Side-chain changes in a minibinder against a Streptomyces DUF5753 protein

The target, a DUF5753 domain-containing protein from Streptomyces: MIGTSHVPGLLQTEDYARAVFSYWVPELVTGDVEPRVEHRMRRKAVLERCPYEVVLHEPVLRTRVADRRVARAQLDQIIRESERPSVTVRVVPFDTDGFGGASSALLYVGGAVPALDTVQRDTPYGTAFLDDAMELRNMRTLFRKVESAALDPVRSRDFIHRLSKEL

The starting design, an 84-residue minibinder: SYFPNFEDLFVLAIALLNEKDPEILKELASDIRTIVYFFIEDTGHKEPELRKQILKLLKKLAKKFPEDFEEIIKYFQEEFKPYN

Predicted structure:
Amino acid sequence: MIGTSHVPGLLQTEDYARAVFSYWVPELVTGDVEPRVEHRMRRKAVLERCPYEVVLHEPVLRTRVADRRVARAQLDQIIRESERPSVTVRVVPFDTDGFGGASSALLYVGGAVPALDTVQRDTPYGTAFLDDAMELRNMRTLFRKVESAALDPVRSRDFIHRLSKEL
Amino acid sequence: SYFPNFEDLFVLAIALLNEKDPEILKELASDIRTIVYFFIEDTGHKEPELRKQILKLLKKLAKKFPEDFEEIIKYFQEEFKPYN
């Protein structure tokens, strides 16, 4: 589980990613943003090779890191990426009964290597890598709880599509 | 307190550990190294906790892929030695 206020990096469009890098790494010299964006775009091919499960809370889908055009394209991109066999996207609507957290995004990248089963959270110290067995077990339990509150993948795509049309 | 490519780093690491094709392994290892160089350039001097976590990850990867990661580990450690 990785919570962010943004769409997860591997699901981002180029324009969305540019806005994120520009906002969060203001120390980058003009022009140095583009290599980071280009590298991210090239790495999206990994989505064909790695199970990638994400639960997105509705505010993540509504946060405008740039403008309306970028937001619409970003939502359409999430729908397209969610159709890949290795990618599962679920949405927790804002009005979901009993969902007590304002988590932005929850990412779970589970694989055949338990010692590297990664969970990331936004903290005052930044993001965190979890490789302690108890911490990983606790976060898997939390992820399953959040996942059980989320829409299934088909209804999640319909939800995102509806948001995209409102833009 | 934030490195935009941190999530990408872990996804690529998991992909590398599950991959078997030698050419794709080389590409993934190179991509991971590129992100580490971005970290060193962009935020590394301001992010001691992320430095610890990234170094821990690199050491785990080097156990399986020593030729791909031992040099960048040395570079990483040298780059941050004056700040410790």

The site has an arginine-rich helical face (target R36, H39, R40, R43, V46, R49) and a largely nonpolar stretch (target L10, Y52, V109, L116, F129). The binder's first helix spans both, its second follows the arginines, and its third lies by target T127 to D131. Every structure and outcome here comes from computational prediction, not measurement.

Mutations are always in the binder, and each mutant is built on and compared with the working design, the best so far.

1. Changing L to A at position 12, F to I at 38 and L to R at 50 is predicted to be damaging. A12 loses target V46 and only grazes R43, while I38 loses target H39 and only grazes R36. R50 gains hydrogen bonds to the backbone of target Y125 and T127, but these may not make up for shrinking two side chains on the helical face.

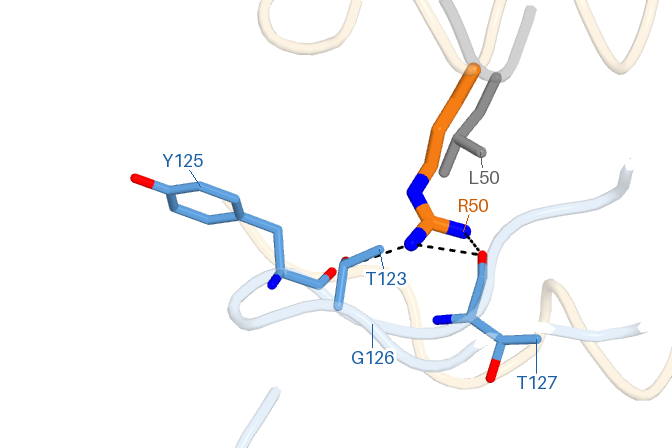
L to R at position 50 near target Y125 and T127, with the old side chain gray, the new one orange and target residues blue. Here and below, any dashes link polar atoms that lie close in one sampled model; the text goes by what most predictions agree on, which may be fewer bonds.

2. The mutant with N to S at position 5, E to D at 19 and T to D at 34 is inferior by the score. The original residues touch target F21 and R40, R49, and H39, respectively. Shorter side chains at 5 and 19 might fall short of their arginines, but the model cannot place this binder reliably, so the cause stays unknown.

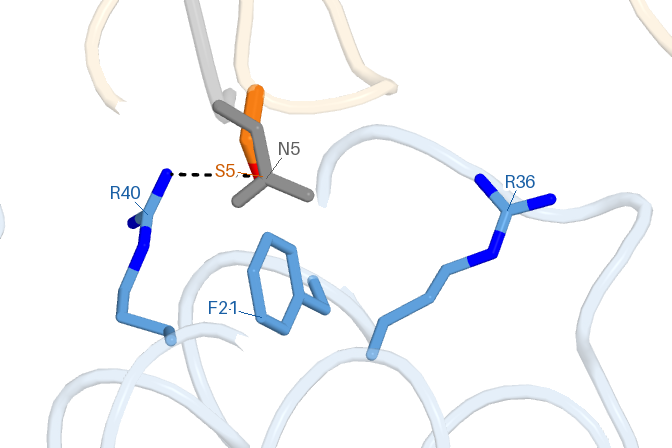
N to S at position 5, with target F21, R36 and R40.

3. Together, P to W at position 4, V to M at 11 and I to M at 14 are predicted to be tolerated, with no real change. W4 gives up proline's contacts with target F21, V25 and R40. M11 trades target V46 for C50 and V109, and M14 adds target G111. The flexible methionines stay on nonpolar surface and may offset the loss. The working design stays.

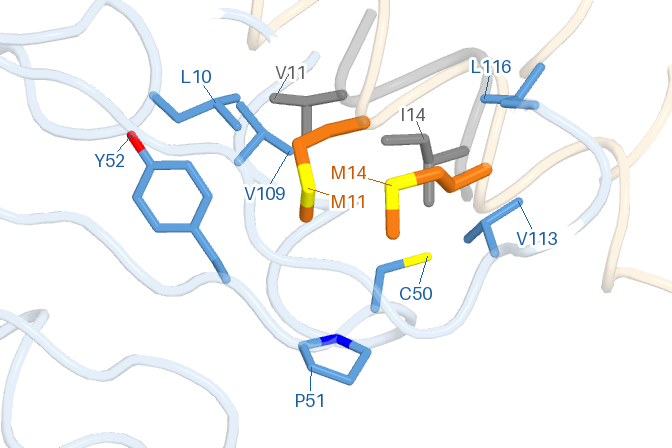
V to M at position 11 and I to M at 14, with target L10, C50, Y52, V109 and L116.

4. L to Q at position 12, on its own, is predicted to be advantageous and gives a new working design. Glutamine lies against target R43 and V46, just as leucine does. Nearby, binder D31 gains a hydrogen bond to target H39, while binder I35 loses touch with that histidine. An amide may suit the edge of a charged patch, though the contacts do not clearly explain the gain.

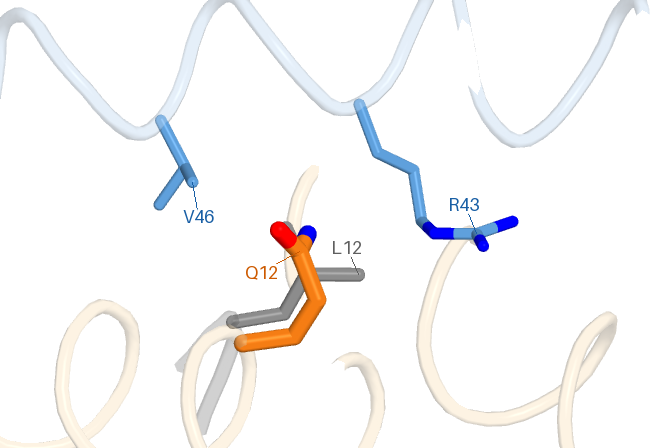
L to Q at position 12, with target R43 and V46.

5. Another single mutation, I to W at position 24, is inferior by the score. The larger ring keeps target R49 and adds A45, but binder N5 loses a hydrogen bond to target R43. Covering more surface locally does not guarantee a better interface overall.

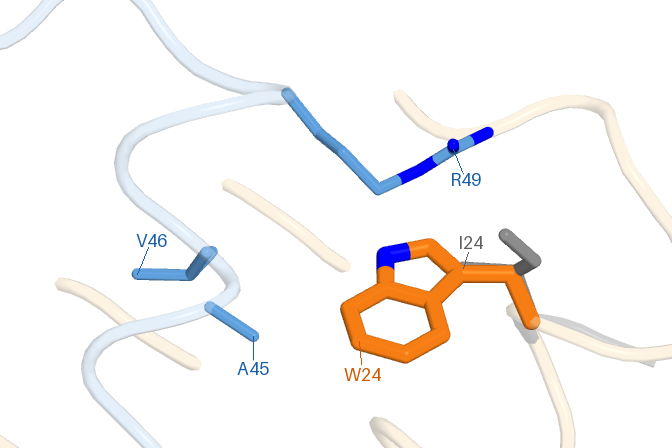
I to W at position 24, with target A45, V46 and R49.

6. Combining F to M at position 10, F to Y at 38 and L to M at 57 is predicted to be damaging. M10 keeps target F129 but loses T118 and V119, and Y38 keeps target R36 but loses H39. M57 touches target F129 as leucine does. Thinner packing at 10 or 38 is a plausible cause.

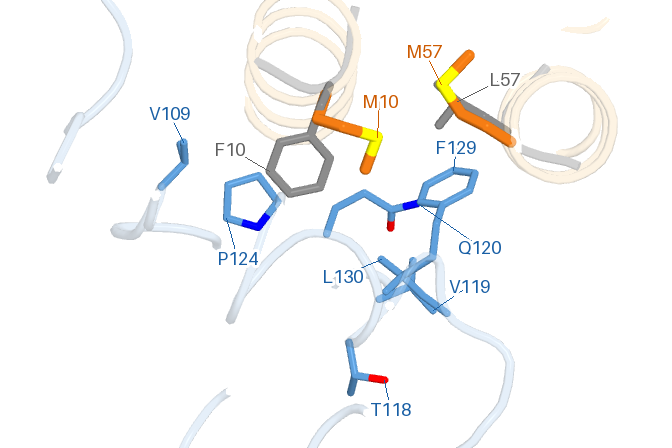
F to M at position 10 and L to M at 57, with target T118, V119 and F129.

7. With Y to D at position 2, E to H at 7 and Q to D at 53, the design is inferior by the score. D2 loses target H6, and D53 rests against target F129. H7 exchanges glutamate's hydrogen bond to the backbone of target G9 for one to Y52. Histidine may be a poorer partner for that backbone, but its effect is not isolated.

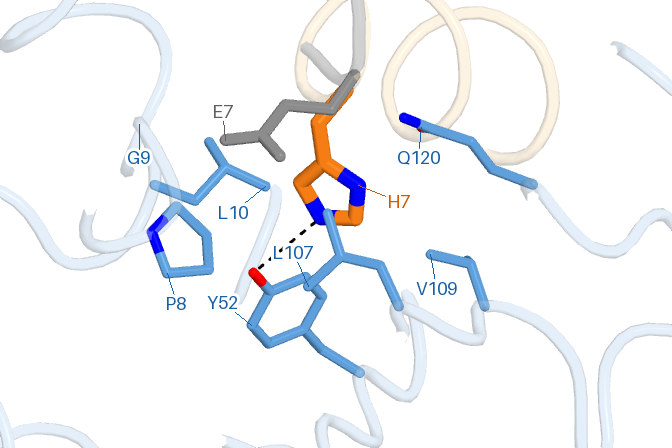
E to H at position 7, with target P8, G9, Y52 and L107.

8. N to D at position 5, F to Y at 10 and I to W at 24 are jointly predicted to be advantageous, and all three enter the working design. D5 turns asparagine's hydrogen bonds with target R40 and R43 into salt bridges. Y10 keeps only target F129, and W24 again covers target A45 and R49. Since tryptophan alone scores worse, the new charge pairing is an attractive explanation, though an untested one.

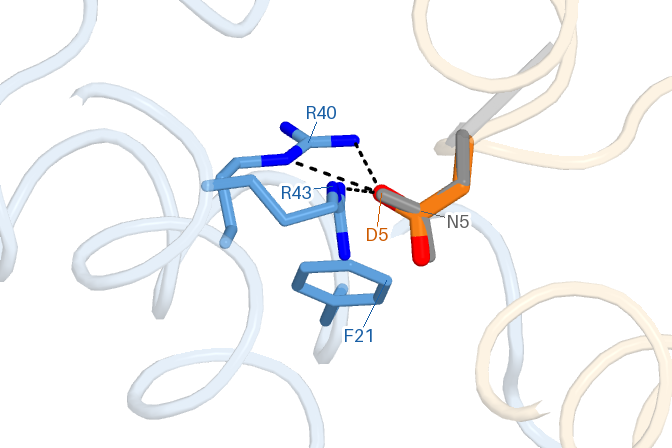
N to D at position 5, with target F21, R40 and R43.

9. F to G at position 6, Y to F at 10 and W to I at 24 make a mutant that is inferior by the score. Glycine removes a ring lying against target T127 and F129, F10 retains target F129, and I24 loses target A45. Binder D5 is still present, so it does not secure the previous gain whatever else changes.

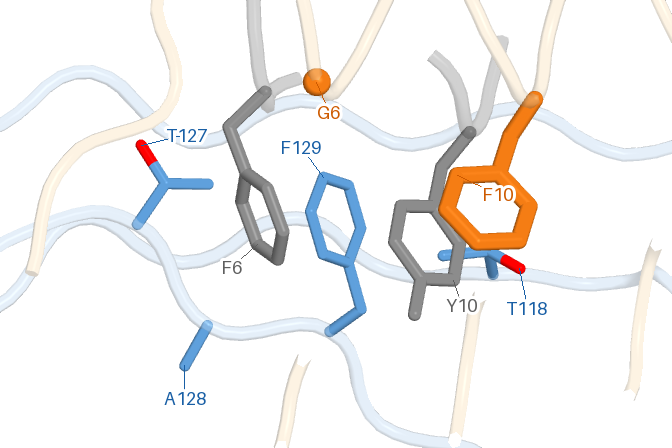
Y to F at position 10 and F to G at 6, with target T118, T127 and F129.

10. Changing Q to R at position 12, D to E at 31 and D to E at 42 is predicted to be severely damaging. In the working design, Q12 hydrogen-bonds to the backbone of target R43, D31 engages target H39, R42 and R43, and D42 pairs with target R36. The mutant has no trustworthy docked arrangement, so charge repulsion at 12 and overlong acids are only guesses.

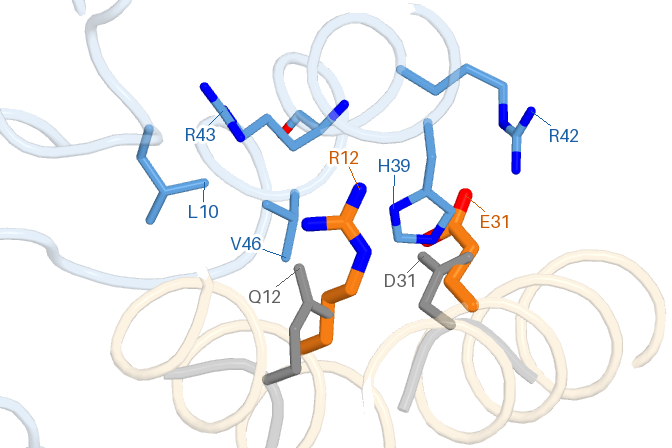
Q to R at position 12 and D to E at 31, with target H39, R42, R43 and V46.

11. The combination of Y to F at position 10, W to E at 24 and F to E at 38 is far inferior by the score. F10 adds target T118. E24 forms a salt bridge with target R49 but loses A45, and E38 loses target H39 without forming one to R36. Binder D8 also loses its bridge to target R40. Acids seem unable to replace the broad surfaces that rings offer these arginines.

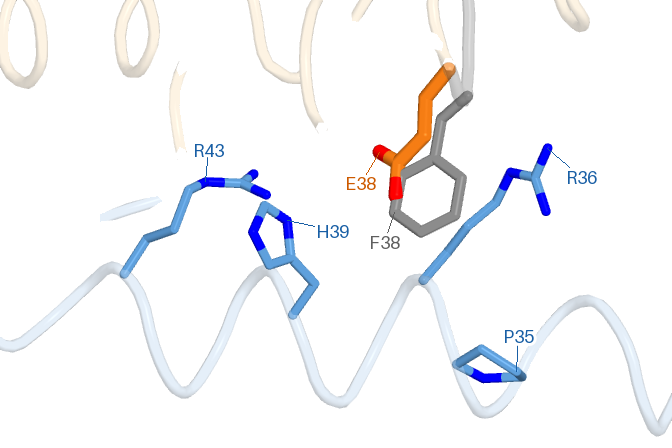
F to E at position 38, with target R36 and H39.

12. A large drop follows F to Y at position 6, Q to R at 12 and D to E at 31, a set predicted to be very damaging. Y6 moves from target T127 to Q120. R12 loses the backbone hydrogen bond and puts positive charge beside target R43, while E31 only brushes target H39 and R42. Both mutants carrying R12 and E31 fare very poorly, which implicates the pair without separating them.

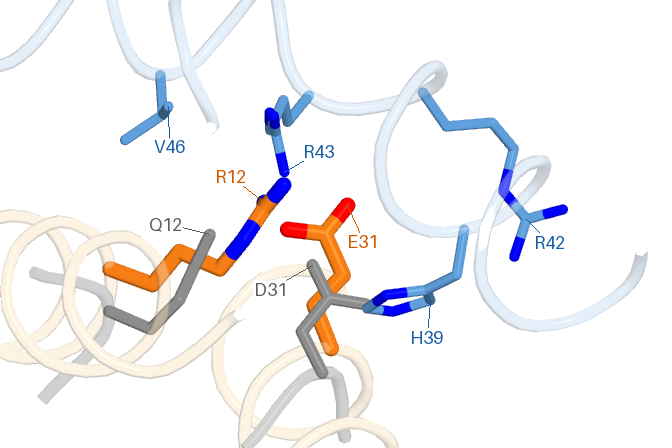
Q to R at position 12 and D to E at 31, with target H39, R42 and R43.

13. E to V at position 7, W to D at 24 and I to E at 35 leave the design far inferior by the score. V7 adds target L107, while D24 and E35 form salt bridges with target R49 and R43. However, D24 loses target A45, and binder P4 loses target V25 and its hydrogen bond to R40. The new ion pairs apparently do not compensate.

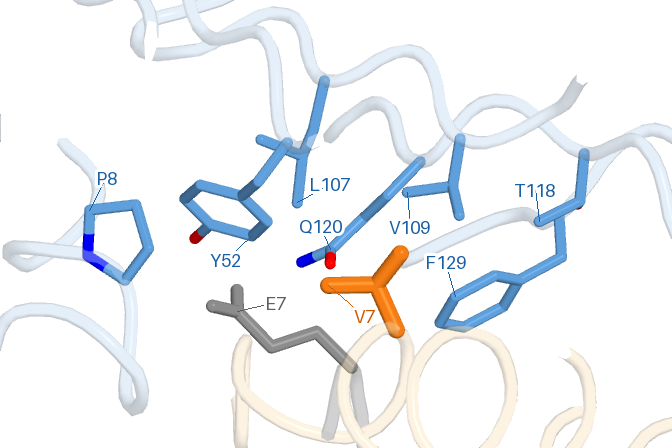
E to V at position 7, with target L107 and Q120.

14. E to Q at position 7, D to S at 21 and L to H at 50 are predicted to be highly damaging. Q7 and H50 hydrogen-bond to the backbone of target A128 and T127, and S21 loses a marginal contact with target R49. The binder shifts, and its P4 leaves target F21, V25 and R40. The new bonds may come at the cost of the original seating.

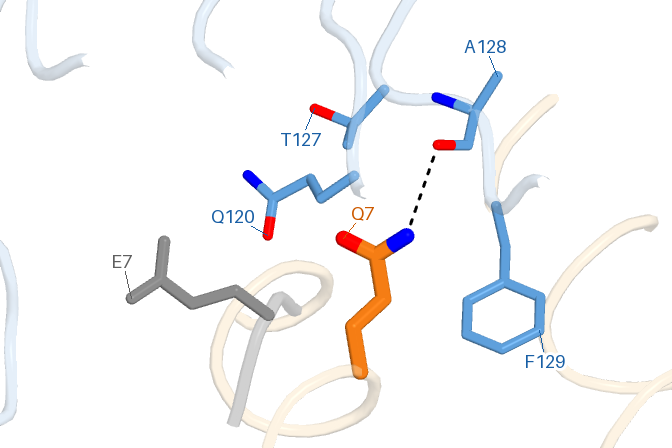
E to Q at position 7, with the old binder laid onto the new pose, near target Q120, A128 and F129.

15. The mutant with P to T at position 4, F to G at 6 and E to D at 7 is superior by the score and becomes the working design. T4 keeps the backbone hydrogen bond to target R40, adds another to it, and shifts from target F21 and V25 to V20 and W24. G6 makes only faint contacts. D7 touches target P8 and hydrogen-bonds to the backbone of G9, while binder D8 gains a bond to the backbone of target L10. Smaller residues may let the helix start settle against the target, although G6 also appears in the inferior mutant 9.

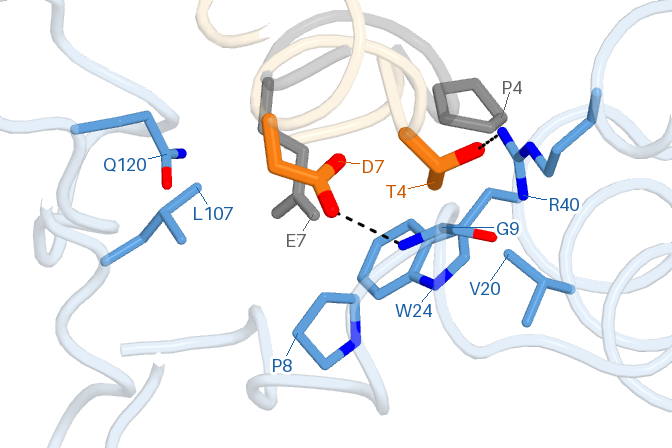
P to T at position 4 and E to D at 7, with target P8, G9, V20, W24 and R40.

16. I to V at position 14 is predicted to be tolerated, scoring about level. Valine loses target V109 and only skims G110 and L116, so this spot seems to forgive a slightly smaller side chain. The working design keeps isoleucine.

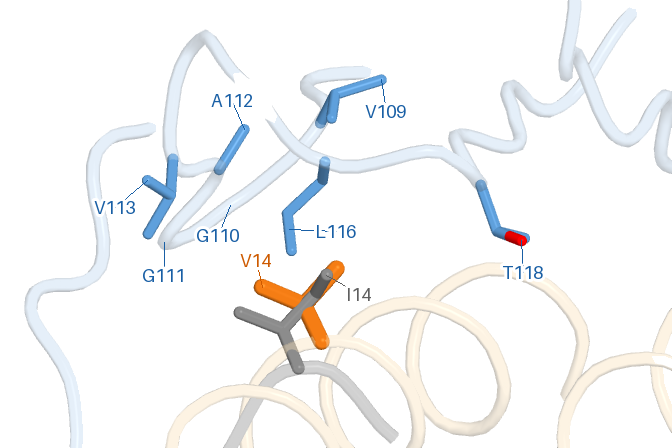
I to V at position 14, with target V109, G110 and L116.

17. Q to L at position 12, L to Q at 25 and I to V at 54 are also predicted to be tolerated, with little change, and are not carried forward. L12 lies against target R43 and V46 without glutamine's backbone hydrogen bond. Neither Q25 nor V54 makes a lasting target contact. Glutamine's earlier advantage may therefore depend on the surrounding sequence.

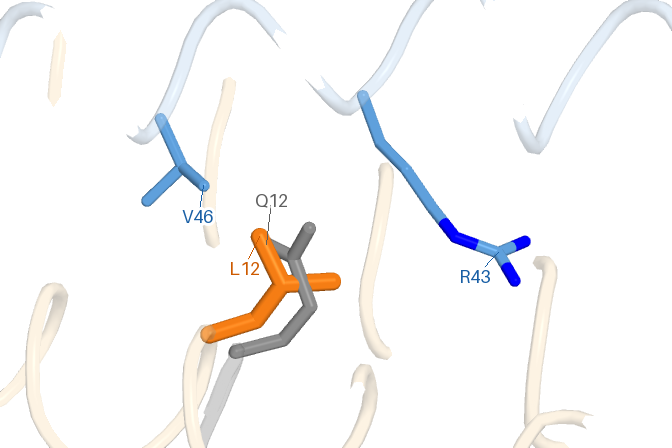
Q to L at position 12, with target R43 and V46.

The best design overall is mutant 15, which also carries the mutations of mutants 4 and 8. It is far superior to the start by the score, and its interface is predicted with confidence.

Final sequence: SYFTDGDDLYVQAIALLNEKDPEWLKELASDIRTIVYFFIEDTGHKEPELRKQILKLLKKLAKKFPEDFEEIIKYFQEEFKPYN

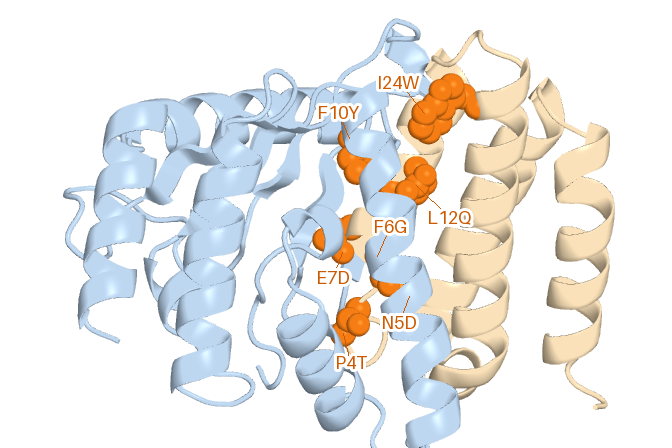
The whole final complex, with the target pale blue, the binder pale orange and side chains that differ from the start as orange spheres.

The predictions favor small polar residues around the start of the binder's first helix: T4 and D5 for target R40 and R43, and D7 and D8 for the backbone of target G9 and L10. Further along, they favor a ring at 10, where the final tyrosine covers target L107, V109, T118 to Q120 and F129, and nonpolar residues at 11 and 14 against target L10, Y52, V109 and L116. Position 12 suits a medium-sized neutral side chain, glutamine or leucine, beside target R43 and V46.

On the arginine-rich face, the favored pattern mixes charge with bulk. Binder E19 pairs with target R49, E41 and D42 pair with target R36, and D31 hydrogen-bonds to target H39. Binder I35 and F38 supply packing, as does W24, which is favored only in combination. Binder K46, K56 and K60 meet target E27 and D131 at the edges, though none is varied here.

The predictions argue against R12 together with E31, against replacing the bulky residues at 24, 35 and 38 with acids, and against gaining hydrogen bonds at the cost of the binder's seating. Most of these lessons come from grouped mutations, so they apply more firmly to combinations than to any one residue.